# Side-chain changes in a minibinder against an MmcQ/YjbR family protein

This site posed a problem of mixed chemistry. On the MmcQ/YjbR family DNA-binding protein from Holdemanella, aromatic and aliphatic side chains lay among lysines, asparagines and exposed loop backbone, so a binder had to cover nonpolar surface while accommodating polar groups. Structures and effects on binding were all computed, with each outcome judged from a predicted interface rather than measured.

Target sequence: MFFASDQANRIANLIYERYGVKPDFPWKDDNGVFRHLDNNKWFSLIMYVSLDALLKNGDSHMLNIMNVKIDISKRDELYEIKGIYPAFHMNHKTWISVVLDDTICDYKIIELIQSSFDLTK

Starting binder, 82 residues: MEKIKTLADAIEVLIEYVKKSGYGEGIEEKIKMYEAYKKKAENGEKLTSNEIMILDMLVEDYVDSGSEEVYKALVEILKEAQ

The predicted pose of the binder on its target:
Amino acid sequence: MFFASDQANRIANLIYERYGVKPDFPWKDDNGVFRHLDNNKWFSLIMYVSLDALLKNGDSHMLNIMNVKIDISKRDELYEIKGIYPAFHMNHKTWISVVLDDTICDYKIIELIQSSFDLTK
Amino acid sequence: MEKIKTLADAIEVLIEYVKKSGYGEGIEEKIKMYEAYKKKAENGEKLTSNEIMILDMLVEDYVDSGSEEVYKALVEILKEAQ
Repeated sequence: MFFASDQANRIANLIYERYGVKPDFPWKDDNGVFRHLDNNKWFSLIMYVSLDALLKNGDSHMLNIMNVKIDISKRDELYEIKGIYPAFHMNHKTWISVVLDDTICDYKIIELIQSSFDLTK
Repeated sequence: MEKIKTLADAIEVLIEYVKKSGYGEGIEEKIKMYEAYKKKAENGEKLTSNEIMILDMLVEDYVDSGSEEVYKALVEILKEAQ
């Protein structure tokens, strides 16, 4: 188990099953990066952050979130989904953050990862 | 063609990228944060792992907008700074 939340660990397992990729932890903490095997570019990143760091809402609750790359034409539609937010520390035009607390089902998260995988190739 | 040699140089490239890219809401506060990291680097202070992580996230954001040569230099400089 690499991550705090059950969903984050399920997603890591599904990424491994689908792509043969395990996360690496470049900062020697709980923040894991999923990279293309051939060029080391990131297609996903799972972090452990407070809700306040993500939403600026004063809530100190800690959770796993995932950053993935998106097609900018899909951003406004994606923002309508509870659990999808402007990207933590990345460009809001091309990345989103997804909460990994079962708000969004695993299947939908894998679809977002596949899209990011294709966009980062 | 100017080569990026220091951590401070790398951070400046990333700050300029953020200013030009239309990064998102709160851009002014983020630039102040990155400039503080640059000042630490200029003073010979070591950045924390969290500060390096934030900069690594910017480098991965940069990759589609900048040259591959610059991207590779940024990756290497940040790896060595850790």

Helix 3 of the binder lay against target W27, W42, L45, M47 and the stretch from F88 to N91. Each variant was built on, and compared with, the best design so far, called the reference.

## 1. M33L/L58F

Binder M33 in helix 2 rested against target H89, which L58 in helix 3 only grazed. With M33L/L58F, predicted affinity fell. Neither new residue kept a stable target contact, and binder S21 lost its hydrogen bonds to target N91 and K93. Branched leucine may have lacked methionine's reach, although L58F could also have contributed.

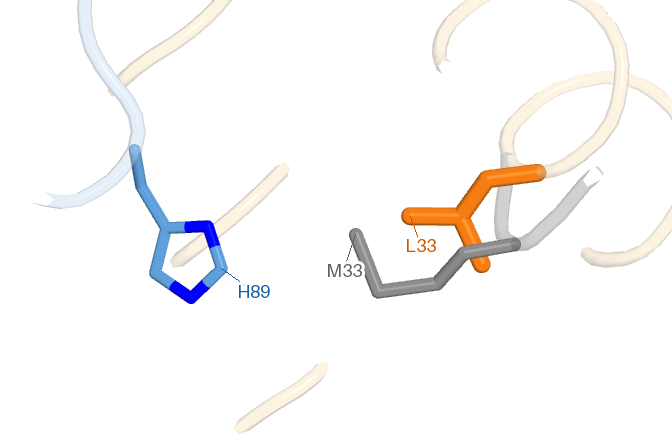
M33L beside target H89, with the old side chain gray, the new one orange and the target blue. Throughout, dashed lines are the polar contacts of just the one model drawn; the description keeps to bonds found in a majority of the models.

## 2. E60H/D64A

Binder E60 in helix 3 lay against target W42 and hydrogen-bonded to its backbone, while loop residue D64 formed a salt bridge with target K69. E60H/D64A appeared to leave predicted affinity lower. H60 still touched and hydrogen-bonded to W42, but A64 could not pair with K69. Removing acidic groups from a lysine-bearing surface was a plausible cause.

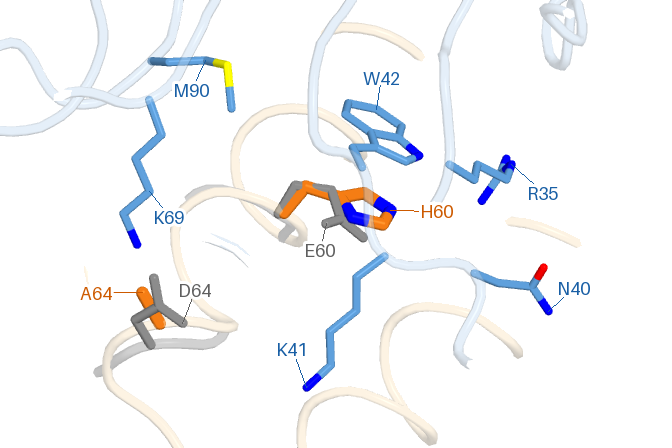
E60H/D64A with target residues including K41, W42 and K69.

## 3. D56V/V63I

Binder D56 in helix 3 hydrogen-bonded to target W27 and touched both W27 and W42, and loop residue V63 met target K41. Given D56V/V63I, the target was predicted to find the binder a far looser partner. The complex could not be modelled reliably, so no new contacts could be assigned. Valine cannot accept a side-chain hydrogen bond and suits helices poorly, which may have mattered.

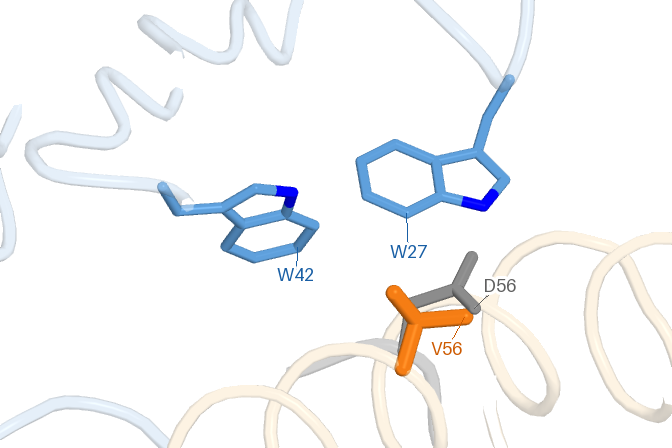
D56V beside target W27 and W42.

## 4. Y23F/K30Y

Binder loop residue Y23 lay against target M90 and N91, hydrogen-bonded to the backbone of H89 and M90, and paired its own backbone with that of H92. K30 in helix 2 only brushed H89. With Y23F/K30Y, predicted affinity rose, and this variant became the reference. F23 gave up the hydroxyl's bonds but kept the packing and backbone pairing, while Y30 settled against H89. Added aromatic contact probably outweighed the lost bonds, though the two mutations were not separated.

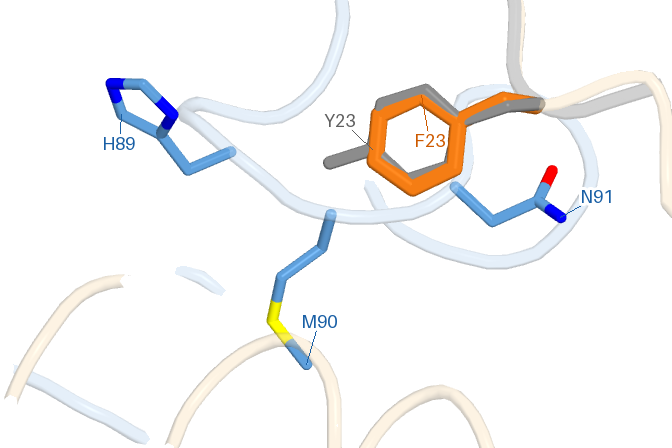
Y23F beside target H89, M90 and N91.

## 5. M53F/M57I

In binder helix 3, M53 touched target W27 and N31, and M57 nestled among target W42, L45, M47, F88, H89 and M90. M53F/M57I seemed to leave predicted affinity much lower. F53 additionally reached M47 and F88, but I57 lost W42 and M47, and binder D56 also slipped off W42. A short, branched side chain probably filled this hollow less well than flexible methionine, and the bulkier F53 may have shifted the helix.

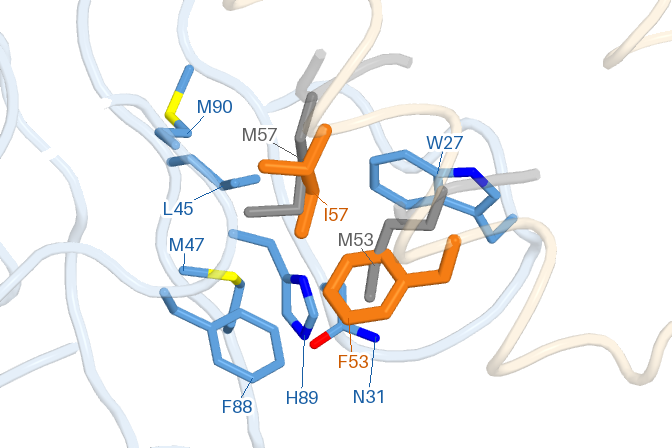
M53F/M57I with target residues including W27, L45, M47 and F88.

## 6. Y30L/Q82Y

Binder Y30 rested on target H89, and the C-terminal Q82 touched target W27 and hydrogen-bonded to the backbone of P26. With Y30L/Q82Y built in, the binder was predicted to be a looser partner. L30 scarcely reached H89, and Y82 kept W27 but lost the P26 bond. Either loss could have explained the decline.

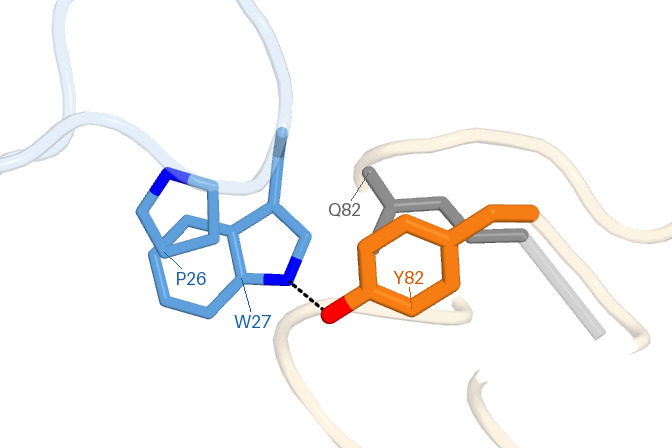
Q82Y beside target P26 and W27.

## 7. E60Q/Y71K

Binder E60 held target W42 through packing and a backbone hydrogen bond, and Y71 in helix 4 skimmed target K41. With E60Q/Y71K, computed affinity fell sharply. Q60 touched W42 and M90 without that bond, K71 made no lasting contact, and binder D56 and V63 lost W42 and K41, respectively. Both mutations made the binder more positive, which may have been unfavorable near K41.

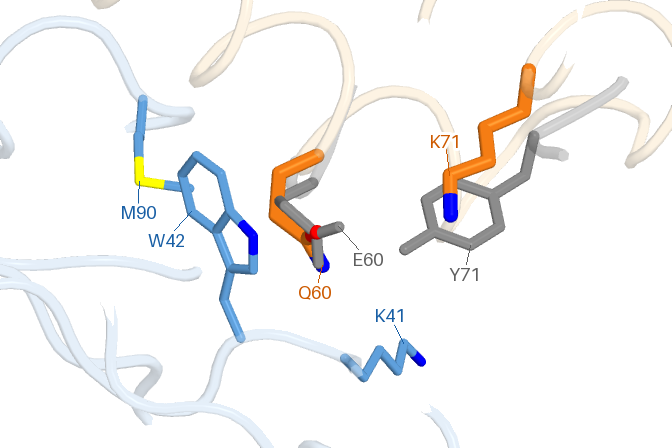
E60Q/Y71K with target K41, W42 and M90.

## 8. D61E/E68P

Binder D61 in helix 3 touched target N91 and hydrogen-bonded to its backbone and to W95, whereas E68 in helix 4 had no consistent target contact. D61E/E68P appeared to lower predicted affinity. E61 kept the N91 bond and reached M90 but lost the W95 bond, and P68 stayed clear of the target. The longer acid may have fitted poorly, or proline may have disturbed helix 4.

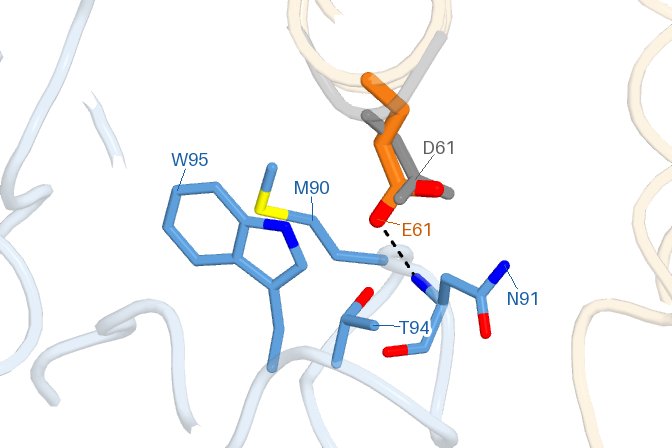
D61E with target M90, N91, T94 and W95.

## 9. Y34F/Q82L

Binder Y34 in helix 2 made no persistent target contact, while Q82 engaged target W27 and the P26 backbone. The target was predicted to hold a binder carrying Y34F/Q82L more loosely. F34 remained off the target, L82 kept only W27, and binder M33 lost H89. The repeated loss of the P26 bond suggested that a nonpolar replacement could not do glutamine's job, although Y34F may have contributed.

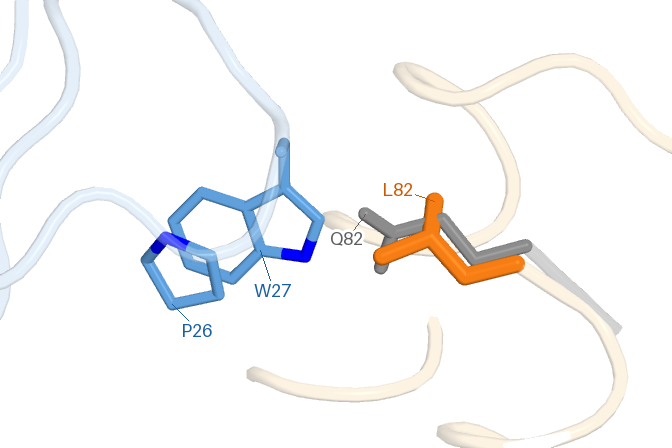
Q82L beside target P26 and W27.

## 10. D61S/Y62L

Binder D61 hydrogen-bonded to target W95 and the N91 backbone, and its helix 3 neighbor Y62 had no regular target contact. With D61S/Y62L, predicted affinity rose, and the variant replaced the reference. S61 kept the N91 bond and fitted against M90, N91 and W95, while L62 also met N91. Elsewhere, binder F23 gained a backbone pairing with target K93, Y30 reached H92 and E68 formed a salt bridge with K41, although S21 lost its N91 bond. The smaller side chains may together have allowed closer seating.

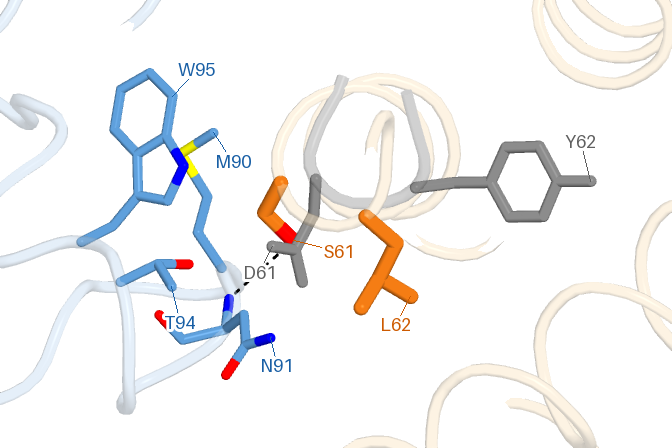
D61S/Y62L with target M90, N91, T94 and W95.

## 11. G24A/M57R

Binder loop residue G24 lightly touched target H92, and M57 filled the hollow between W42 and M90. G24A/M57R seemed to leave predicted affinity lower. A24 made fuller contact with H92, but R57 lost F88 and H89, and binder F23 and Y30 lost K93 and H92, respectively. A charge was probably costly in this largely nonpolar hollow, and replacing glycine may have strained the loop.

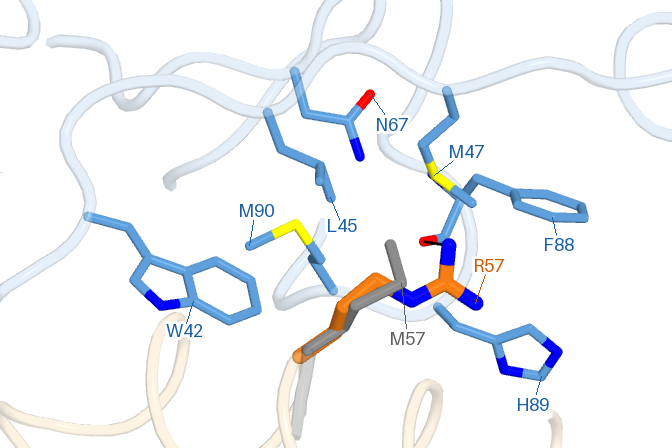
M57R among target residues including W42, L45, M47, F88 and M90.

## 12. M57R/Q82I

Binder M57 occupied the same hollow, and Q82 hydrogen-bonded to the target P26 backbone. With M57R/Q82I introduced, the binder was predicted to be a far looser partner. R57 again missed F88, I82 only grazed P26 and W27, and binder F23 lost its K93 pairing. A poorly accommodated charge and a missing terminal hydrogen bond may have compounded each other.

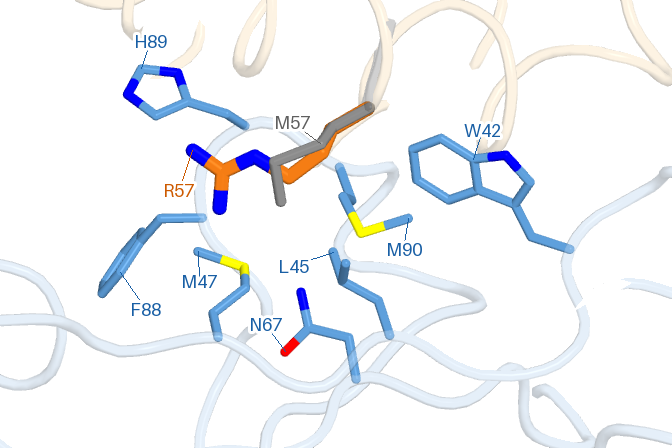
M57R with target residues including W42, F88, H89 and M90.

## 13. F23K/Y71E

Binder F23 covered target M90 and N91 and paired with the backbone of H92 and K93, while Y71 lay against target K41. With F23K/Y71E, modelled affinity dropped steeply. K23 had no stable target contact, and binder Y30 lost H92. E71 formed a salt bridge with K41, but binder E68 lost its own. Loss of the aromatic anchor seemed the likelier cause, since the new bridge merely replaced another.

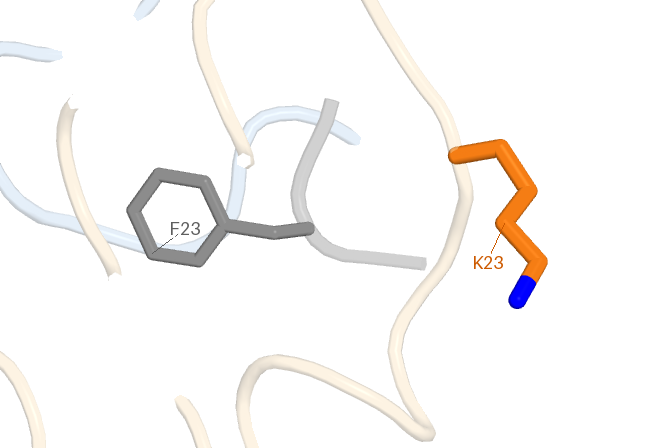
F23K, with the old binder laid onto the new pose and no target residue near enough to draw.

## 14. F23Y/M33I

Binder F23 lay against target M90 and N91, and M33 against target H89. F23Y/M33I appeared to reduce predicted affinity. Y23 hydrogen-bonded to the M90 backbone but lacked the K93 pairing, I33 hardly reached H89, and binder L62 lost N91. Like leucine earlier, isoleucine may have been too short at position 33, though the restored hydroxyl could have shared the blame.

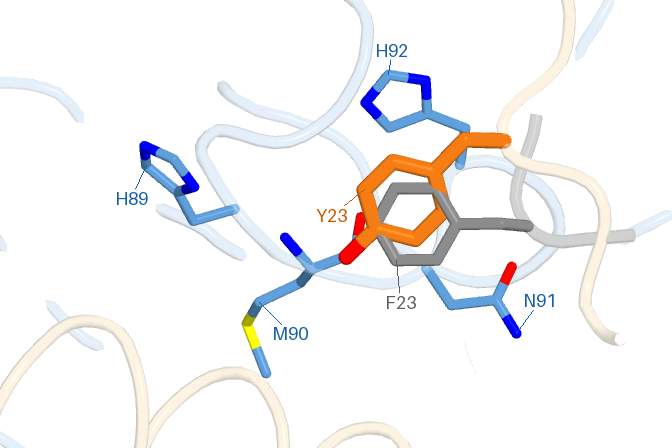
F23Y beside target H89, M90, N91 and H92.

## 15. F23Y/M53F

Binder F23 sat on target M90 and N91, and M53 on target W27 and N31. The target was predicted to find the F23Y/M53F binder a looser partner. Y23 kept both backbone pairings and bonded to the M90 backbone, while F53 extended to L45 and M47. Binder M57 lost M47, hinting that F53 crowded it, but the contacts did not clearly explain the decline.

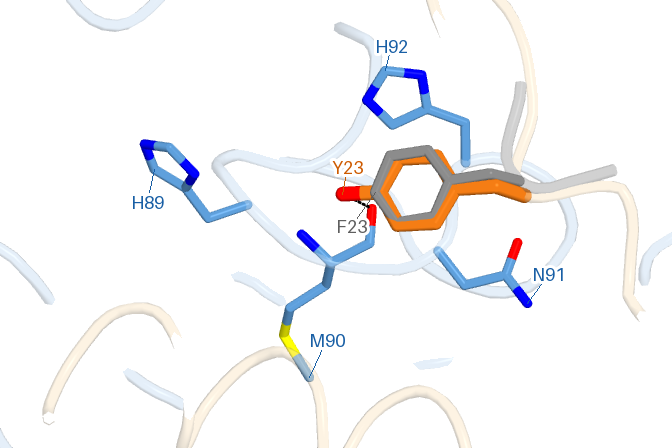
F23Y with target H89 through H92.

## 16. Y30L/E68D

Binder Y30 touched and hydrogen-bonded to target H92, and E68 formed a salt bridge with target K41. With Y30L/E68D, predicted affinity fell. D68 kept the bridge, whereas L30 lost H92 and only brushed H89, and binder F23 lost its K93 pairing. As in variant 6, leucine seemed unable to match tyrosine's reach toward the target histidines.

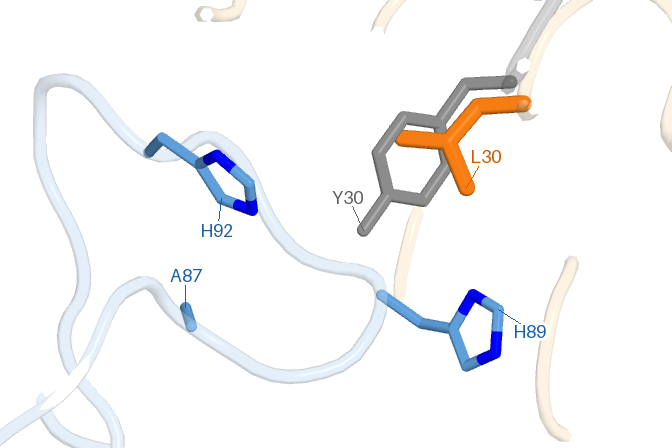
Y30L with target A87, H89 and H92.

## The final design and what the target favors

The best design was variant 10, which carried Y23F/K30Y/D61S/Y62L. It was predicted to bind far better than the starting binder, and its interface was modelled with confidence.

Final sequence: MEKIKTLADAIEVLIEYVKKSGFGEGIEEYIKMYEAYKKKAENGEKLTSNEIMILDMLVESLVDSGSEEVYKALVEILKEAQ

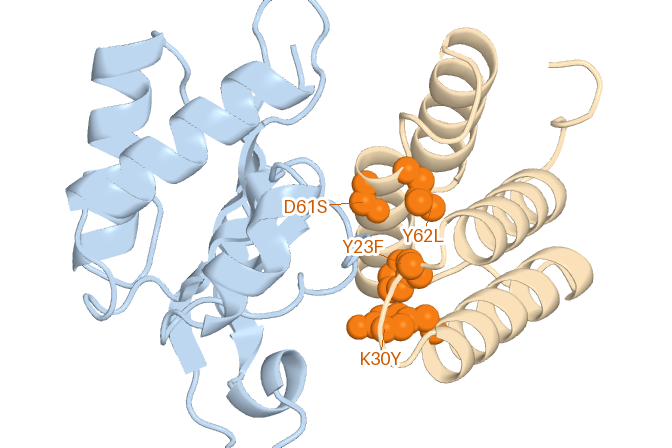
The final complex, with the target pale blue, the binder pale orange and side chains that differ from the start as orange spheres.

Because mutations came in pairs, preferences at single positions remained inferences. At the center, the predictions favored flexible, nonpolar methionine at binder position 57, in the hollow lined by target W42, L45, M47, F88 and M90, with methionine also at 53 beside W27. Along the target loop from H89 to K93, they favored phenylalanine at binder position 23, tyrosine at 30, methionine at 33, and a small polar serine at 61 together with leucine at 62.

Around this core, the predictions favored polar partners: binder D56 for target W27, E60 for the W42 backbone, Q82 for the P26 backbone, and acidic D64 and E68 for K69 and K41, with Y71 also against K41. They disfavored positive charge at binder positions 23 and 57, charge at 71, branched aliphatic residues at 30, 33, 56 and 57, and added bulk at 53. Replacements that gave up the hydrogen bonds to the W42 or P26 backbone also came with weaker predicted binding.